Side-chain preferences of a nanobody against an actinomycete MazG domain protein

A tryptophan, set in a helix among several small alanines, marks the site studied here. The target is an NTP pyrophosphohydrolase MazG putative catalytic core domain-containing protein from Actinomycetes, and the binder is a 115-residue nanobody. Every structure and binding outcome comes from prediction, not measurement.

Target sequence: MTSDAARDLVAISAWLDAHNGTRDPEAITWARIAKVSEEHGEAVAAFIGATGQNPRKGVTHTLDDVVDELLDVAVTALGAVEHLRGNRGEALDLLAAKIARVADRTRHAPAVSPTAHPTAPTP

Starting nanobody: QVQLQESGGGLVQPGGSLRLSCAASGSTSSIQSMGWYRQPPGKQREWVATIIDSGITVYADSVKGRFAISRDNAKNTVYLQMNDLKPEDTAVYYCNARLRLSSSWGQGTQVTVSS

Predicted structure:
Amino acid sequence: MTSDAARDLVAISAWLDAHNGTRDPEAITWARIAKVSEEHGEAVAAFIGATGQNPRKGVTHTLDDVVDELLDVAVTALGAVEHLRGNRGEALDLLAAKIARVADRTRHAPAVSPTAHPTAPTP
Amino acid sequence: QVQLQESGGGLVQPGGSLRLSCAASGSTSSIQSMGWYRQPPGKQREWVATIIDSGITVYADSVKGRFAISRDNAKNTVYLQMNDLKPEDTAVYYCNARLRLSSSWGQGTQVTVSS
């Protein structure tokens, strides 16, 4: 992720904080966190639309719409991290560190072998 | 705790300029951002401009290109340079300092743009 993306994320977060600046600061923090749930709901709605699960409406979305909504979830969540960290531009570095920790856990997790047989192909 | 004192308001003709100042005192190291809000007659307080600790500035669409926010860290003072003023810029202007879970407001300074 680039420094331009980090700067843009800070600007988005600062913009949102400023627009809400007449509200109680703790209420702003609750709203920033709650917005993640709202965006997730949009992703669910898009997938319902993409698979035609509402028989009255049929197919109204594409899988590209679902991807876009999931990216909105990610941007919203990282913006909330910026908000919680004082808009100092730390969110993407924190994300990268988190990804590295998750990846490390998958390398050290018990092996999930599709063969599930008594002999492994190689040690 | 942070205390804020605005100054620089006044009466100006359309097209004119004013520079507002906001001096911060108290626990200023805890400030995450400072900004300006305004309350036009009969309307709710609305955001104008913000400068965050890193120096990034953001502006409301209605003032972009006409107003500029800046900071003098040595004086703990934030400025709002207002150029090309219009009658709709008439308002009480409030300085705001945002901390993590609280904020502080100044008492406000009147800006009146009238011919």

Numbering is sequential along each chain and follows no antibody scheme. The target's tryptophan, W15, lies with A18 and H19 against framework residue W47 of the binder. Also in the framework, Y37 hydrogen-bonds to the backbone of target A18, while R45 and W105 rest on target T22. From the binding loops, Q32 (CDR1) meets target G86, I52 and I56 (CDR2) meet target N87 and V10 respectively, and R98 (CDR3) meets target D17. All mutations are in the binder, and each mutant is made from and compared with the baseline, the best design so far.

The first mutant combines I52L, V58T and R100K. I52 rests on target N87, while V58 grazes target A11, A14 and W15, and R100 grazes target L84. The mutant is predicted to bind about as tightly as the baseline, which is kept. L52 adds contact with target A14, but T58 has no steady partner and binder I56 leaves target V10, so gains and losses may cancel.

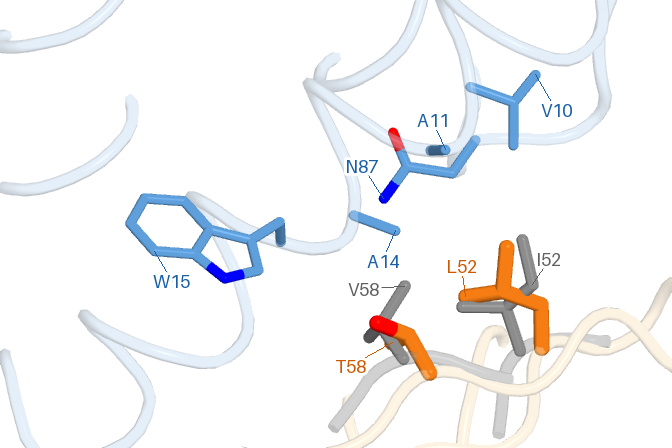
I52L and V58T beside target V10, A14, W15 and N87, with old side chains gray, new ones orange and target residues blue. Only one of the repeated predictions is pictured each time, with dashes for its possible hydrogen bonds; the description keeps to bonds found in a majority of the models.

V58K, R98K, L101Y and S103M alter the arginine on target D17 and three residues that lightly touch the helices around target A14 and P25. In the model, they appear to compromise binding severely. No reliable pose emerges, so the cause is uncertain, although a lysine at 58 may be ill suited to the target's nonpolar alanines.

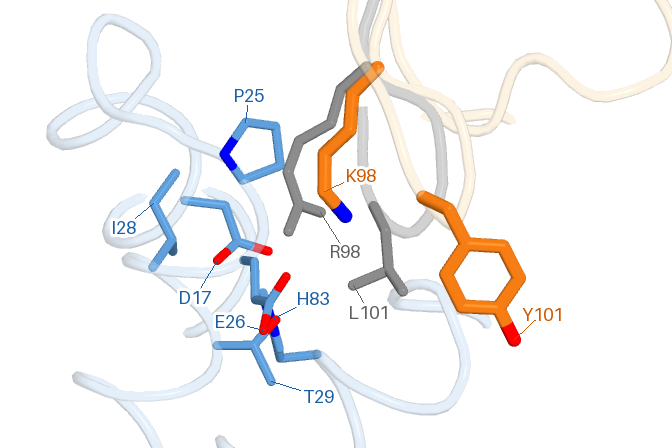
R98K and L101Y, laid onto the earlier design's pose, near target D17, P25, E26 and T29.

Q32R, I52T and S102R replace the binder's contacts with target G86 and N87 and a glancing one with target P25. The result is expected to be a poorer binder than the baseline. It cannot be placed with confidence, but one possibility is that R32 is repelled by nearby target R88.

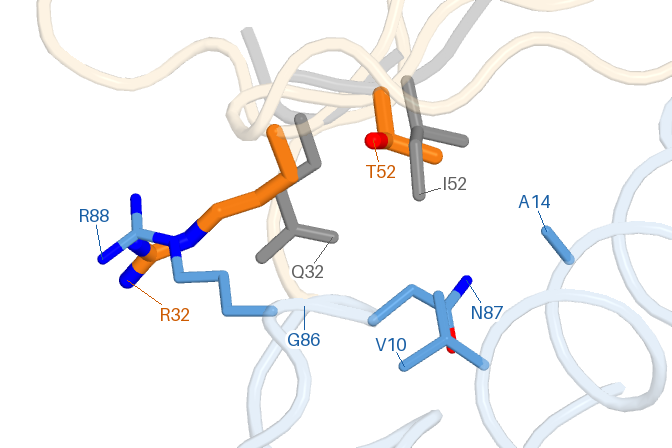
Q32R and I52T with target A14, G86, N87 and R88.

Q32N, I52V and L101F again change the partners of target G86 and N87, along with a CDR3 leucine that brushes target P25, E26 and T29. The complex is predicted to be tighter, and this mutant becomes the baseline. N32 keeps target G86, V52 and F101 make only light contacts, and binder I56 gains target R7 and A11. Shorter side chains at 32 and 52 may let CDR2 settle against the helix, though no mutation can be credited alone.

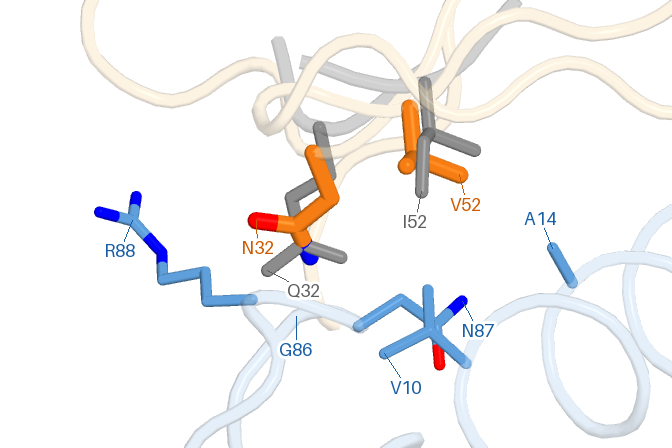
I52V and Q32N with target V10, A14, G86 and N87.

The next mutant carries V52R, S54Y, R100K and S103V. S54 has no steady contact, and the others skim the target: V52 at V10, A14 and N87, R100 at L84, and S103 at P25. Computed binding appears to suffer greatly, and no dependable pose is found. Arginine and tyrosine may be too bulky for the space between CDR2 and the target.

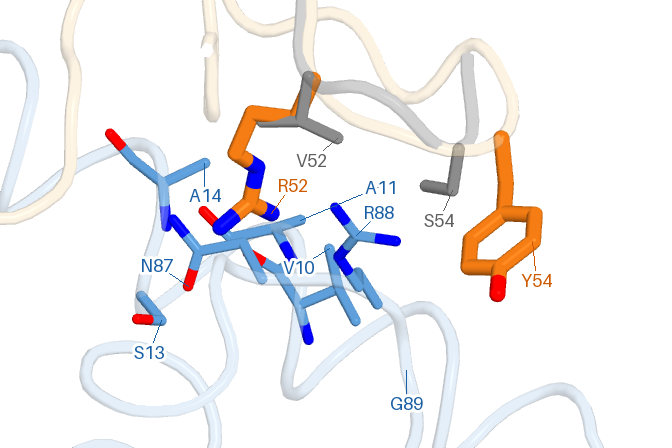
V52R and S54Y, laid onto the earlier design's pose, near target V10, A14, N87 and R88.

T28I, S33N and D53N change two CDR1 residues without steady contacts and a CDR2 aspartate that just reaches target R88. Predicted binding is on par with the baseline, so none is carried forward. N33 hydrogen-bonds to target D17 and N87, and binder R98 gains target P25. The new bonds may only repay the cost of removing water from polar groups, or another mutation may offset them.

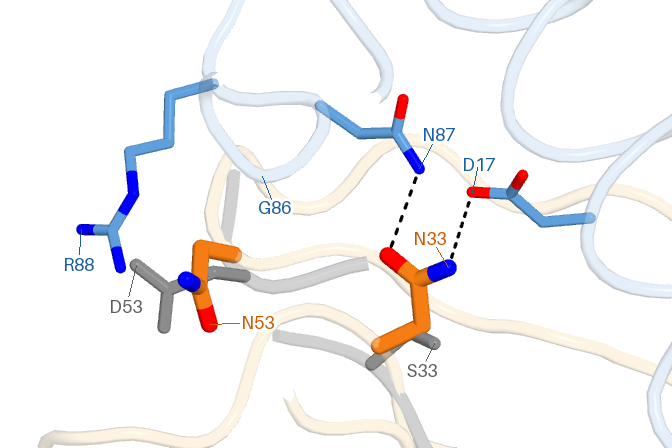
S33N and D53N with target D17, N87 and R88.

S54N, F101W, S102E and S103D alter a free CDR2 serine and three CDR3 residues in light contact with target P25. The modelled complex is less tight than the baseline's. All the new side chains make only marginal contacts, and binder R98 loses its packing against target D17. The added carboxylates may be unwelcome near the target's acidic D17 and E26.

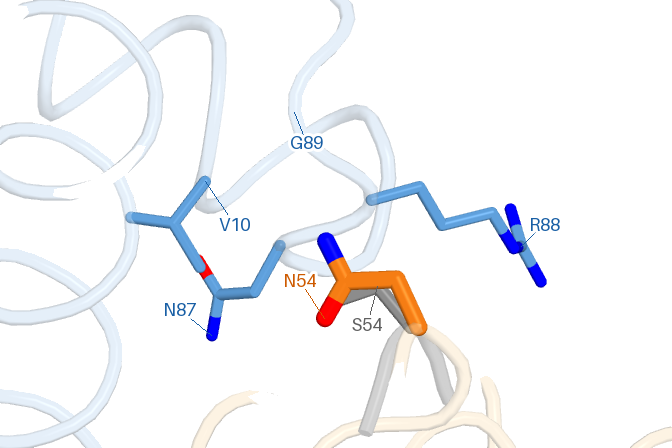
S54N with target V10, N87, R88 and G89.

R98L alone replaces the arginine lying against target D17. By the prediction, it appears to compromise binding. L98 still meets target D17 and adds target P25, which suggests that, in this background, extra nonpolar contact does not make up for losing a positive charge beside the aspartate.

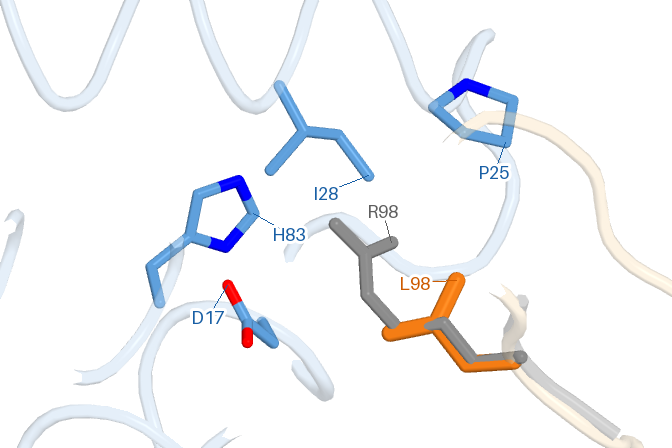
R98L with target D17, P25, I28 and H83.

N32D gives the residue on target G86 a negative charge with little change of shape. This is predicted to be a better binder and becomes the baseline. D32 keeps its contact and forms a salt bridge with target R88, which also gains a hydrogen bond to the backbone of binder I31 and packing from binder D53. Binder R100 now bonds to the backbone of target L84. The charge pair plausibly holds the target's arginine where its neighbors can engage it.

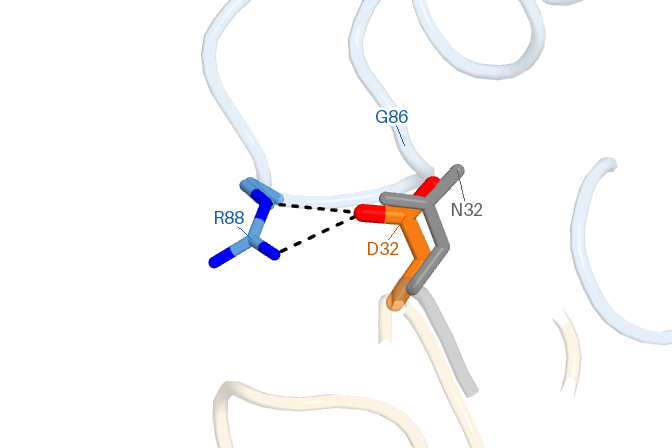
N32D with target G86 and R88.

S29R, D32N, V58E and S102L come next. D32 pairs with target R88, which S29 grazes; V58 sits on target A11 and A14, and S102 brushes target P25. The mutant is predicted to bind far less tightly than the baseline. With no trustworthy pose, the reasons are conjectural: the partner charge for target R88 is gone, a like charge arrives nearby, and glutamate faces a nonpolar patch.

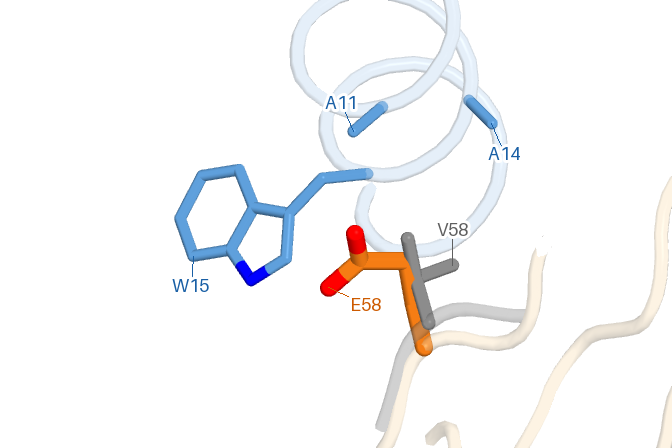
V58E with target A11, A14 and W15.

R98L is now made on the D32 baseline, where R98 forms a salt bridge with target D17. It again appears to weaken modelled binding. The leucine hardly reaches the aspartate, and the hydrogen bonds from binder I31 and R100 to target R88 and L84 disappear. Leaving target D17 without a polar partner may loosen the surrounding interface.

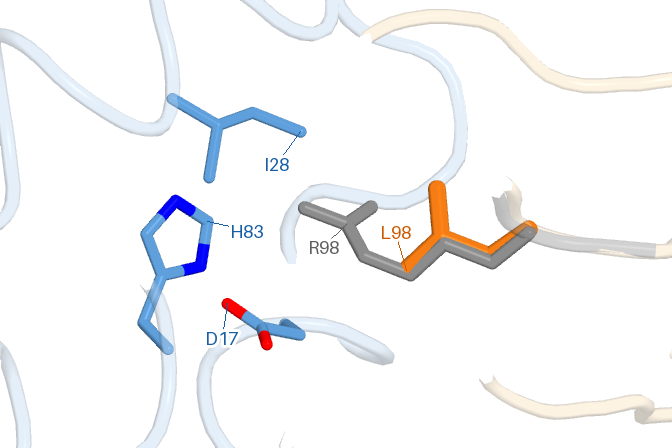
R98L with target D17, I28 and H83.

D32N, S33N, R98L and L99M replace the salt-bridge partners of target R88 and D17, plus two residues with no steady contact. The combination is expected to be a better binder, and it becomes the baseline. N32 hydrogen-bonds to target R88, N33 bonds to target D17 and N87, and L98 lies on target D17 and P25, while M99 stays clear. Binder V52 and F101 gain target N87 and T29 respectively, though some contacts with target R85 and R88 are lost. N33 may satisfy the aspartate in arginine's place, freeing position 98 for nonpolar packing. That would explain why neither S33N nor R98L helps in the earlier mutants, but the pair is not tested in isolation.

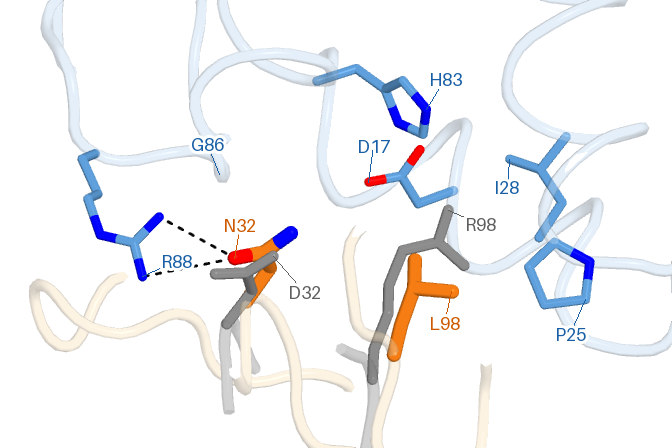
R98L and D32N with target D17, P25, G86 and R88.

N32Q, N33S and L98R restore the starting residues at positions now engaging target D17, P25 and G86 to R88, while S103G removes a side chain that skims target P25. Predicted binding appears to fall sharply. R98 meets target D17 and bonds to target H83, but the hydrogen bonds from positions 32 and 33 vanish and binder V52 slips from target N87. The asparagines seem to have the right reach for this loop.

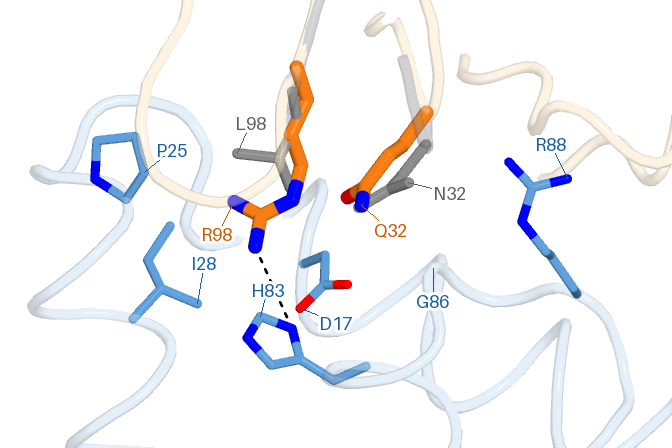
L98R and N32Q with target D17, H83, G86 and R88.

V52L, L98F and S102T enlarge the valine on target N87, the leucine on target D17 and P25, and a serine at the edge of that proline. The mutant is computed to be a far poorer binder than the baseline, and its pose is unresolved. Leucine at 52 is tolerated in the first mutant, so the enlargements may crowd the interface in combination.

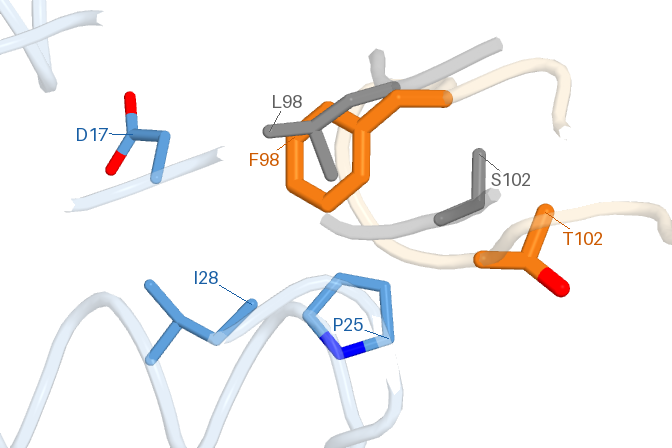
L98F and S102T with target D17, P25 and I28.

N32H, N33Y and L98Y put rings in place of the asparagines bonded to target R88, D17 and N87 and the leucine on target D17 and P25. The predicted complex is much weaker than the baseline's. H32 keeps target G86 without the hydrogen bond, Y33 makes only faint contacts, and Y98 retains just target P25. The rings probably cannot reproduce the compact polar network.

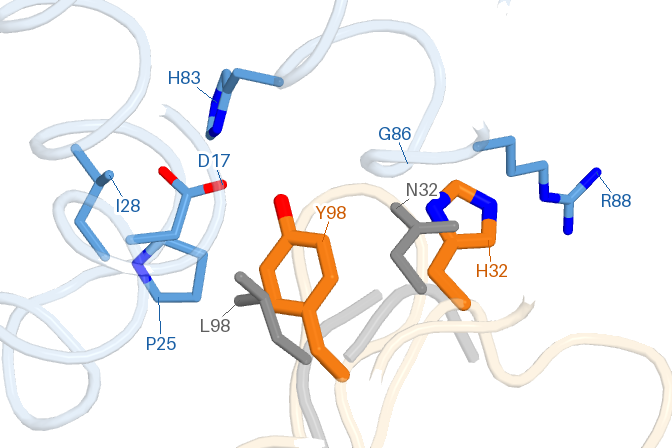
L98Y and N32H with target D17, P25, G86 and R88.

L98F alone changes the leucine on target D17 and P25. In the model, it appears to impair binding. F98 keeps both partners and adds target I28 and H83, so the contacts do not explain the loss; the rigid ring may fit only with strain.

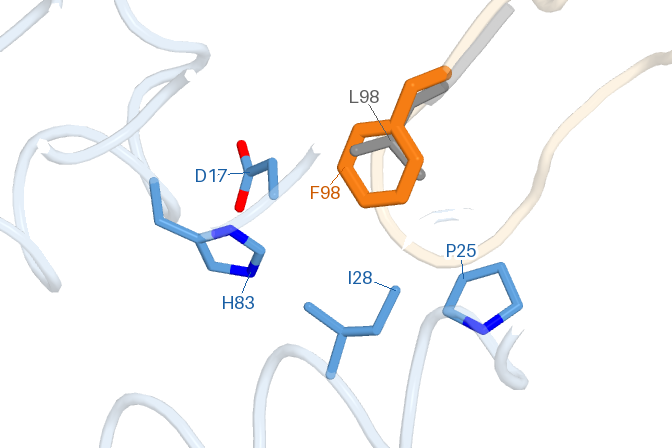
L98F with target D17, P25, I28 and H83.

I31T, T50R and F101I alter a CDR1 residue grazing target R88, a CDR2 residue grazing target A14 and A18, and the ring resting on target E26 and T29. This is expected to be a much poorer binder than the baseline. R50 presses against target D17 and A18, I101 only brushes target P25, and T31 has no steady contact. Despite some gains in CDR2, binder N32, N33 and V58 lose their holds on target G86, N87 and A11 respectively. The long arginine may displace its neighbors, with the loss of the ring adding to the cost.

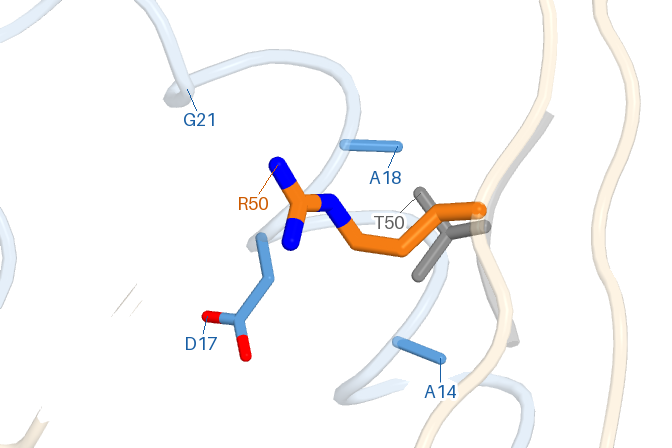
T50R with target A14, D17, A18 and G21.

The best design overall is the baseline established by D32N, S33N, R98L and L99M. It differs from the start by Q32N, S33N, I52V, R98L, L99M and L101F and is predicted to bind far better, with moderate confidence in the modelled interface.

Final nanobody: QVQLQESGGGLVQPGGSLRLSCAASGSTSSINNMGWYRQPPGKQREWVATIVDSGITVYADSVKGRFAISRDNAKNTVYLQMNDLKPEDTAVYYCNALMRFSSSWGQGTQVTVSS

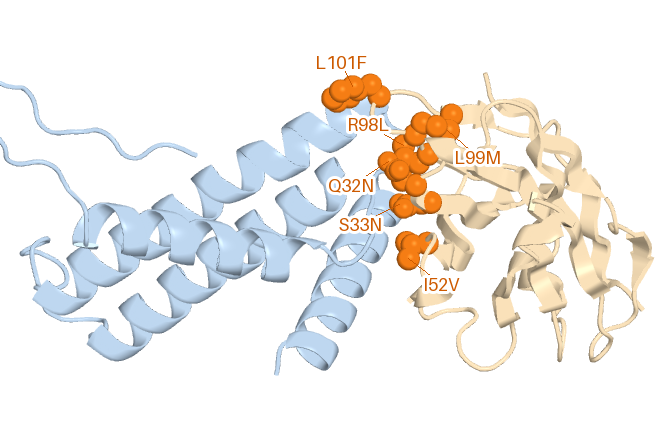
The whole final complex, with the target pale blue, the binder pale orange and side chains that differ from the start as orange spheres.

Against this target, the predictions favor a compact polar center flanked by nonpolar packing. Binder Y37, R45, W47 and W105 cover the target from W15 to T22, although they are never varied. Position 32 suits a short side chain, asparagine or aspartate, that lies on target G86 and can engage R88. Target D17 appears to need a polar partner, either binder R98 or, in the best design, N33 accompanied by leucine at 98 against target P25. On the flanks, the favored design has modest aliphatic residues at 52, 56 and 58, facing target N87 and the alanine-rich helix, an arginine at 100 bonded to the backbone of target L84, and a phenylalanine at 101 on target E26 and T29.

The predictions disfavor an aromatic ring at 98, or leucine there when target D17 has no other polar partner. On the weaker evidence of combined mutations, they also argue against charge at 58, arginine at 50 or 52, bulky residues at 32 and 33, and acidic residues at 102 and 103.